# Mutating an antibody Fv against an Actinomycetota toxin

The target is a toxin from Actinomycetota, possibly just one domain of it: MEILRSAFRHGVADEDIHHALRGALAVDEVGEDPLRYLVLGPDRAGNLLELVVLDRPQGPAVIHAMGMRPKYRSLLPKGW

The starting Fv, numbered sequentially along each chain: VH: EVQLVESGGGLVQPGGSLRLSCAASGYINNYYLSNWVRQAPGKGLEWMGWIRIRTGNTIYADSVKGRFTFSLDTSKSTAYLQMNSLRAEDTAVYYCARMDVVIKDTYWGQGTLVTVSS VL: DIQMTQSPSSLSASVGDRVTITCKASQNIYSNLAWYQQKPGKAPKALIYSASYLSSGVPYRFSGSGSGTDFTLTISSLQPEDFATYYCQQIYSNPWTFGQGTKVEIK

Structure prediction before any mutation:
Amino acid sequence: MEILRSAFRHGVADEDIHHALRGALAVDEVGEDPLRYLVLGPDRAGNLLELVVLDRPQGPAVIHAMGMRPKYRSLLPKGW
Amino acid sequence: EVQLVESGGGLVQPGGSLRLSCAASGYINNYYLSNWVRQAPGKGLEWMGWIRIRTGNTIYADSVKGRFTFSLDTSKSTAYLQMNSLRAEDTAVYYCARMDVVIKDTYWGQGTLVTVSS
Amino acid sequence: DIQMTQSPSSLSASVGDRVTITCKASQNIYSNLAWYQQKPGKAPKALIYSASYLSSGVPYRFSGSGSGTDFTLTISSLQPEDFATYYCQQIYSNPWTFGQGTKVEIK
């Protein structure tokens, strides 16, 4: 997965972005042309992150990563 | 981790029908493509098509179009492969494989054997 | 349709050898390539996604490289458990297509 420079603006480590992608708890389509995904998942310490991923023809790219904002908690599976 | 279990394989006569199931367990989300892949004895892998879990949209390989149909149960945790008008050349191990649409990694089931023989 | 051609069709190597398998696409697929391992009598297992990223639980001796039309799977130090057939697959354009496979035999 390519991670663009913009994804590091909030200080989330590369390894935590990968951990959250692999352990994603929720995915929502939030844009088109290209398809844009909101991804919610834990970092290595278990803290929830929000990521934005573009599904480009040449391959997916993470463009944004930060601590999950409370407004997205309703997208998580029950028990989280 | 997603776990996939195929079932429904067995011996069937030429011209017969059979329905295979692919059940997903563990954490489940709608952001997969569910692929069907088969492998005849001693041969390579043959892609048969996919069904998009979120929408139910399908793409079929030409070798199976018209005879085979993909579908989902209401919960979308189980994908089905309906096989009709079976032929001896359909004898193979049938796998389901789910690709995560975000990261593009793929998870495979263990396969189920279909034997088409008189 | 996009054809995928693997080389070699088979090879024999010793434990500890560096093994290289190639996969060539008939047209540009960018990085939309997966590598799978299949041991005799077993289901395929994902090794590499998006040309170069290791699937979960895959040992670091496996690596993938390339983009466009030319792709490589490398095993840096072959182990006895790496006896298998390896397949590439493009997932860029329907119909998705597999390479014909490369059988790796341990001497």

Every structure and binding effect described here is a computational prediction, not a measurement.

## 1. VH K104Y

For VH K104Y, predicted binding to the target is much lower. In the starting design, our template, this CDR-H3 lysine forms a salt bridge with target D55 and lies against target P60. Tyrosine finds no stable partner, and VH R52 also loses its salt bridge to target E29. New contacts from VL N32 and S50 do not compensate. The site probably wants a flexible, positive side chain, so lysine stays.

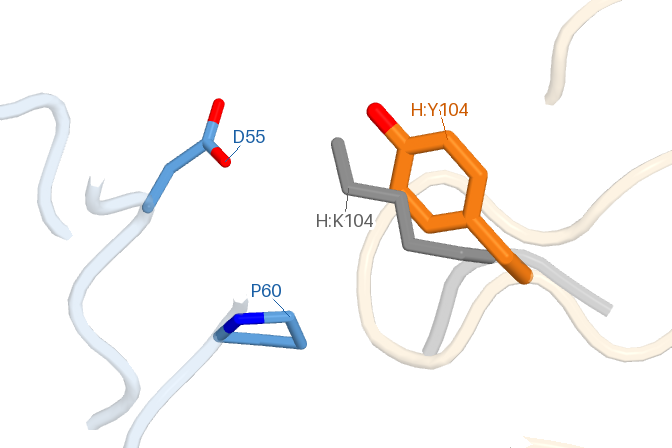
VH K104Y beside target D55 and P60, with the old side chain gray, the new one orange and target residues blue. Here and below, any dashes link polar atoms that lie close in one sampled model; a bond that most other predictions lack is treated as absent in the text.

## 2. VL S55A

Predicted affinity class for VL S55A: essentially unaltered. Serine and alanine both merely graze target R22 from CDR-L2, so the hydroxyl seems dispensable. Contacts shift elsewhere, including loss of the bridge between VH R52 and target E29, without a clear net effect. The template is unchanged.

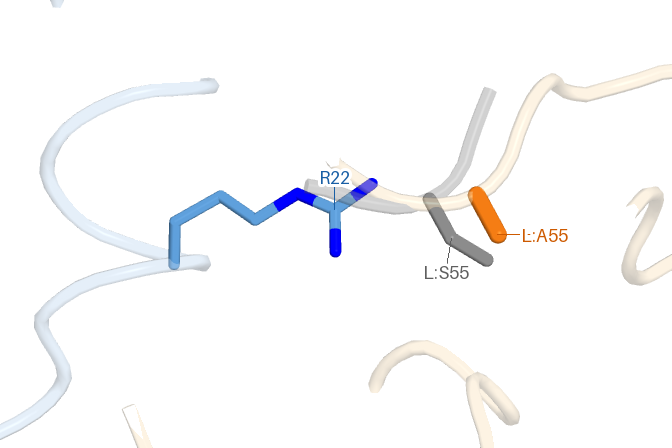
VL S55A near target R22.

## 3. VH R54G + VL Y30E + VL S56K

This variant is built from the template with VH R54G + VL Y30E + VL S56K. Toward the target, it is predicted to be by far the weaker binder. In the template, VH R54 pairs with target E29, VL Y30 rests against target Q58, and VL S56 skims target R22. The variant cannot be placed reliably, so its contacts are unknown. Removing two large interface side chains and putting lysine near an arginine could each hurt. None is kept.

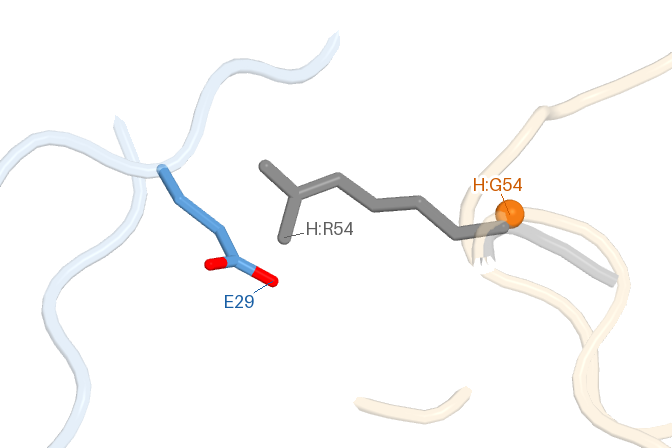
VH R54G near target E29, with the variant superimposed on the template's pose.

## 4. VH I103N + VL N32I + VL S56E

For VH I103N + VL N32I + VL S56E, modelled binding is much lower. VH I103 nestles against target M1 and L21, whereas asparagine only brushes target M1 and P60. VL N32 hydrogen-bonds to the backbone of target P57, which an isoleucine side chain cannot do. VL E56 gains no salt bridge with target R22. The likely problem is polarity reversed at two sites, though their effects cannot be separated. The template stands.

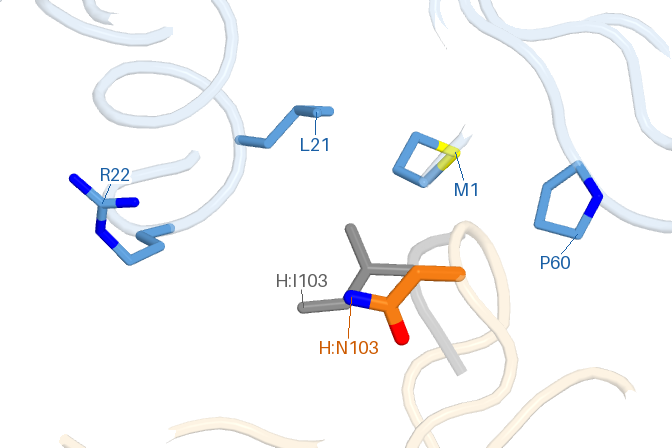
VH I103N with target M1, L21, R22 and P60.

## 5. VL Y53M

Computed affinity class for VL Y53M: about the same. The tyrosine lies against target M1 and hydrogen-bonds to its backbone. Methionine keeps only a glancing contact, while VH Y31 picks up target D28. The tyrosine's interactions apparently add little or are easily offset. The mutation is not adopted.

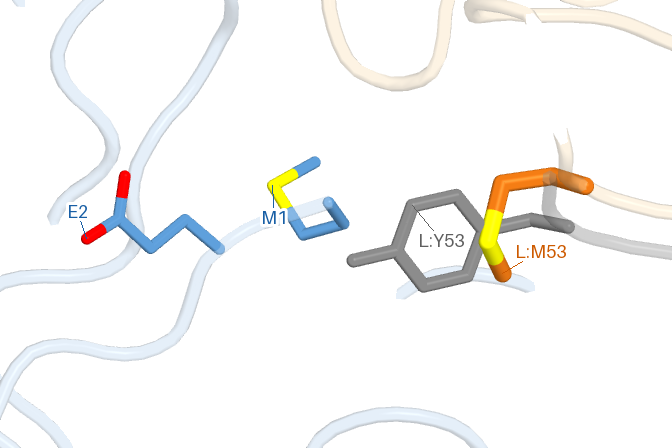
VL Y53M beside target M1 and E2.

## 6. VH R54M + VL Y30F + VL S56L

The VH R54M + VL Y30F + VL S56L variant is predicted to be a stronger binder than the template. VH M54, in CDR-H2, gives up the salt bridge to target E29 but still lies along that side chain. VL F30 keeps the ring contact with target Q58, and VL L56 remains marginal to target R22. Meanwhile, VH Y31 moves its hydrogen bond from the backbone of target V27 to that of A24.

With VH R52 already pairing with target E29, a second arginine may be redundant, and methionine would be cheaper to desolvate. That is an inference, since no mutation is isolated here. All three enter the new template.

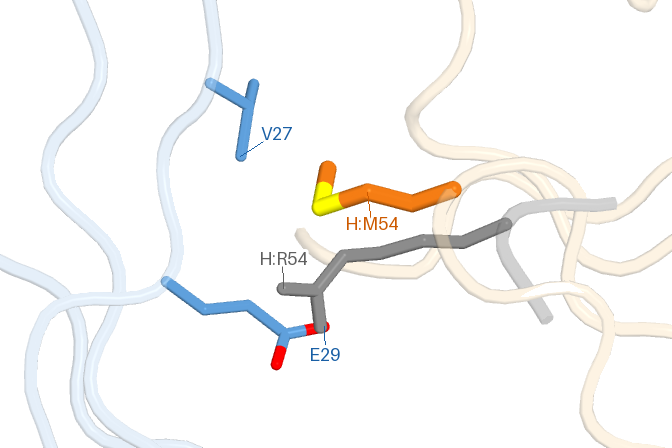
VH R54M with target V27 and E29.

## 7. VH K104Y + VL F30Y + VL Y53S

For VH K104Y + VL F30Y + VL Y53S, expected binding falls sharply. This time VH Y104 hydrogen-bonds to target D55, but the charge pair and the contact with target P60 are gone. So are the salt bridges from VH R52 to target E29 and VH D105 to target R22. VL Y30 still meets target Q58, and VL S53 keeps a hydrogen bond to the target M1 backbone, though not the packing. VH K104Y is the main suspect, given its effect alone. We keep the template.

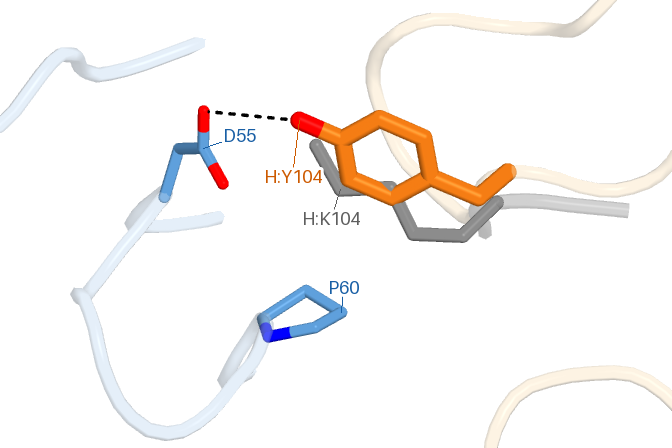
VH K104Y with target D55 and P60.

## 8. VH Y31M + VL F30E + VL Y92Q

Predicted affinity class for VH Y31M + VL F30E + VL Y92Q: severely compromised. Three aromatic rings go at once. VH Y31 covers target A24 and V27 and hydrogen-bonds to the A24 backbone, while VL F30 and Y92 sit against target Q58 and P57, respectively. No trustworthy pose emerges, so blame cannot be assigned, although both variants with glutamate at VL 30 share this result. None of the mutations is retained.

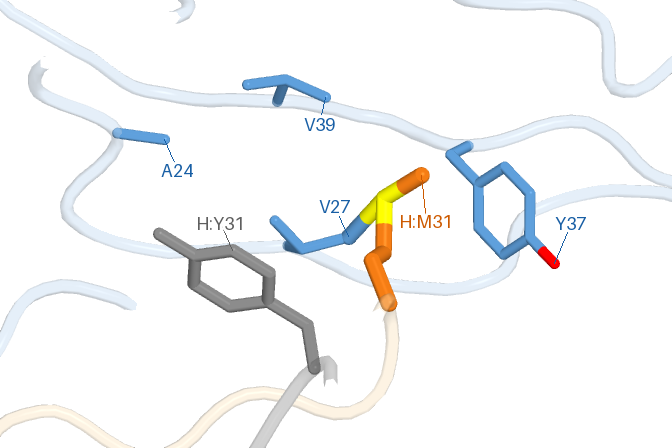
VH Y31M with target A24, V27, Y37 and V39.

## 9. VH V101G + VH V102T + VL Y92F

Against the template, VH V101G + VH V102T + VL Y92F is predicted to be much the weaker binder. VH V101 touches target Y37, and VH V102 sits in a hydrophobic patch on the target's strands, formed by V27, Y37, V39 and V53. Glycine removes a side chain and may loosen CDR-H3, and threonine would bring a hydroxyl into that patch. Both look more disruptive than VL Y92F beside target P57, but the variant's pose is too uncertain to check. The template stays.

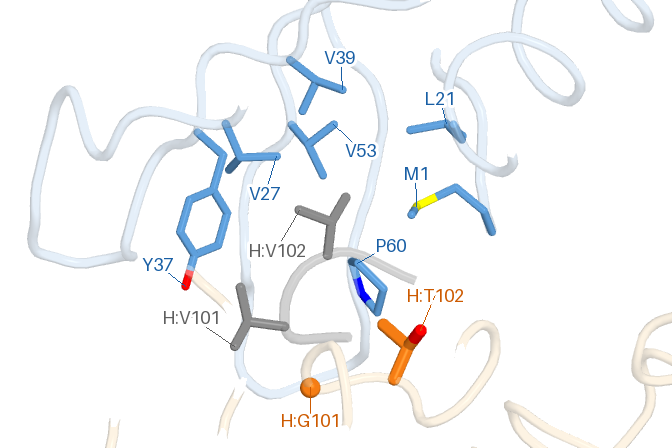
VH V101G + VH V102T with target M1, L21, V27, Y37, V39, V53 and P60, the variant superimposed on the template's pose.

## 10. VH R52N

For VH R52N, predicted binding is lower. In the template, this CDR-H2 arginine bridges to target E29 and hydrogen-bonds to target Y37. Asparagine, shorter and neutral, holds neither, and small rearrangements elsewhere do not make up the loss. With methionine at VH 54, this is the remaining positive partner for target E29, which may be why it matters. Arginine is kept.

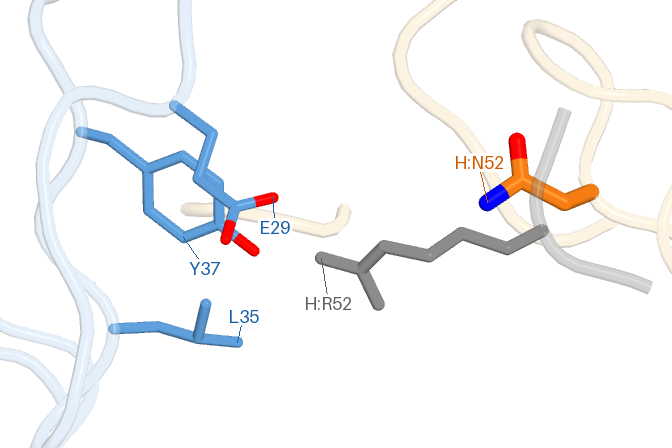
VH R52N with target E29, L35 and Y37.

## 11. VL F30G

Modelled affinity class for VL F30G: heavily compromised. Without the ring, this CDR-L1 position hardly reaches target P57 or Q58. Contacts also disappear between VH R52 and target Y37, VH K104 and target P60, and VL Y49 and target R22. The ring may help seat the whole Fv, or glycine may make its loop too flexible. Phenylalanine stays.

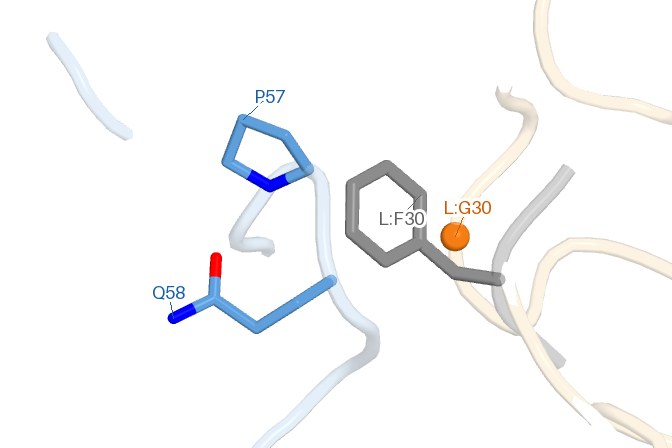
VL F30G beside target P57 and Q58.

## 12. VL F30Y

The VL F30Y variant is predicted to be neither stronger nor weaker than the template. Tyrosine keeps the contact with target Q58 and also reaches P57. The ring thus seems to matter and the hydroxyl does not, which suggests that the gain in variant 6 came mainly from VH R54M, VL S56L or both. The template keeps phenylalanine.

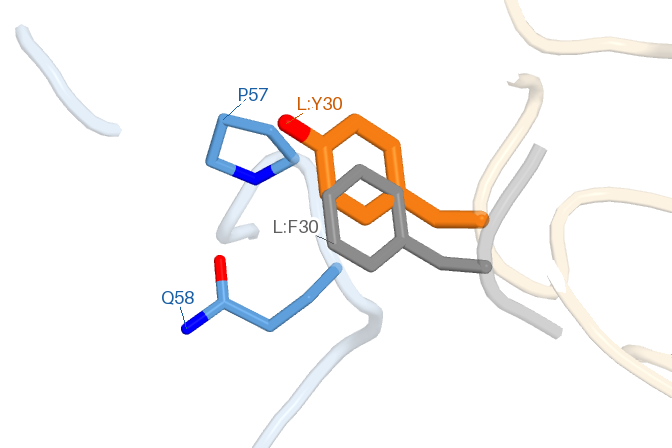
VL F30Y beside target P57 and Q58.

## 13. VH V101I

For VH V101I, computed binding is lower. Isoleucine rests against target Y37 just as valine does, so the contacts do not explain the drop. The extra carbon may crowd a snug site. Valine is retained.

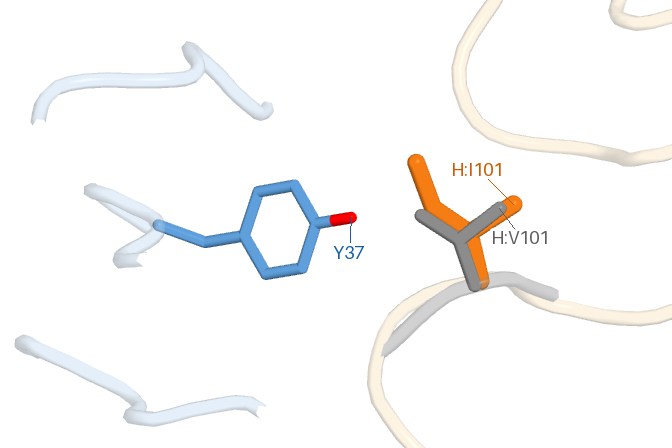
VH V101I next to target Y37.

## 14. VL F30N + VL S31H + VL N32Q

Predicted affinity class for VL F30N + VL S31H + VL N32Q: compromised. VL H31 leans on target Q58 and hydrogen-bonds to the backbone of target P57 and Q58, where serine made scant contact. But VL N30 trades target Q58 for P57, and VL Q32 loses the hydrogen bond that asparagine made to the P57 backbone. VH R52 also lets go of target E29 and Y37. The new hydrogen bonds apparently do not cover these losses, and the template stands.

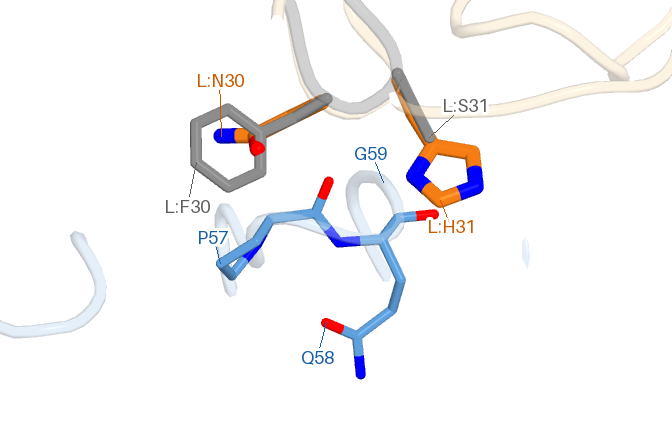
VL F30N + VL S31H with target P57, Q58 and G59, the template superimposed on the variant's pose.

## 15. VL Y92L

The VL Y92L variant is predicted to be a stronger binder than the template. Leucine in CDR-L3 keeps the contact with target P57, and VL F30 now reaches that proline too. VH K104 slips away from target P60 but holds its salt bridge to D55. A smaller nonpolar side chain may let the light chain close more neatly around the proline. This mutation is carried forward.

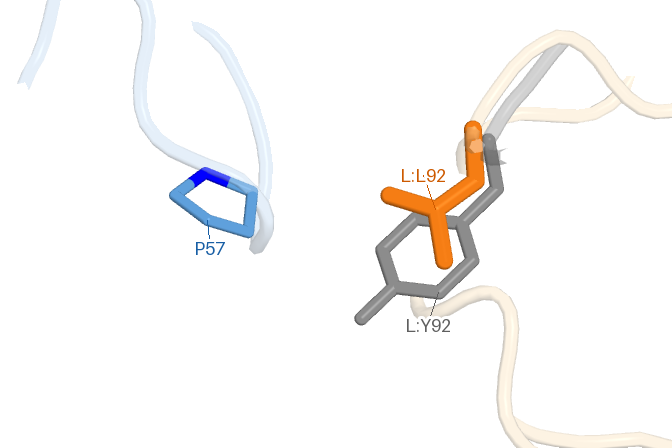
VL Y92L against target P57.

## What this target wants from a binder

The best design carries VH R54M + VL Y30F + VL S56L + VL Y92L. It is predicted to bind far better than the start, with a confidently modelled interface.

Its sequence: VH: EVQLVESGGGLVQPGGSLRLSCAASGYINNYYLSNWVRQAPGKGLEWMGWIRIMTGNTIYADSVKGRFTFSLDTSKSTAYLQMNSLRAEDTAVYYCARMDVVIKDTYWGQGTLVTVSS VL: DIQMTQSPSSLSASVGDRVTITCKASQNIFSNLAWYQQKPGKAPKALIYSASYLSLGVPYRFSGSGSGTDFTLTISSLQPEDFATYYCQQILSNPWTFGQGTKVEIK

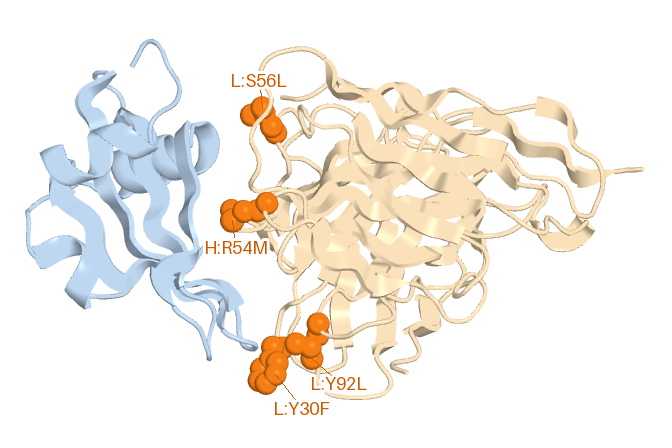
The final complex, with the target pale blue, the binder pale orange and side chains that differ from the start as orange spheres.

The predictions favor a compact, nonpolar stretch in CDR-H3: VH V101 against target Y37, VH V102 in the target's V27, Y37, V39 and V53 patch, and VH I103 against target M1, L21 and R22. Around it they favor matched charges, with VH K104 facing target D55 and VH R52 facing target E29. VH D105 pairs with target R22 and VH Y31 covers target A24 and V27, though neither was tested alone. VH 54 needs no charge, and methionine fits there.

At the target's P57 and Q58 loop, the predictions favor an aromatic ring at VL 30 and leucine at VL 92, with VL N32 supplying a backbone hydrogen bond. VL 53 and 55 tolerate methionine and alanine, respectively.

The predictions argue against trading VH K104 or R52 for the neutral residues tried, stripping the ring from VL 30, or enlarging VH V101. Polar replacements at VH 102 and 103 also look unpromising, although that evidence comes only from combined mutations.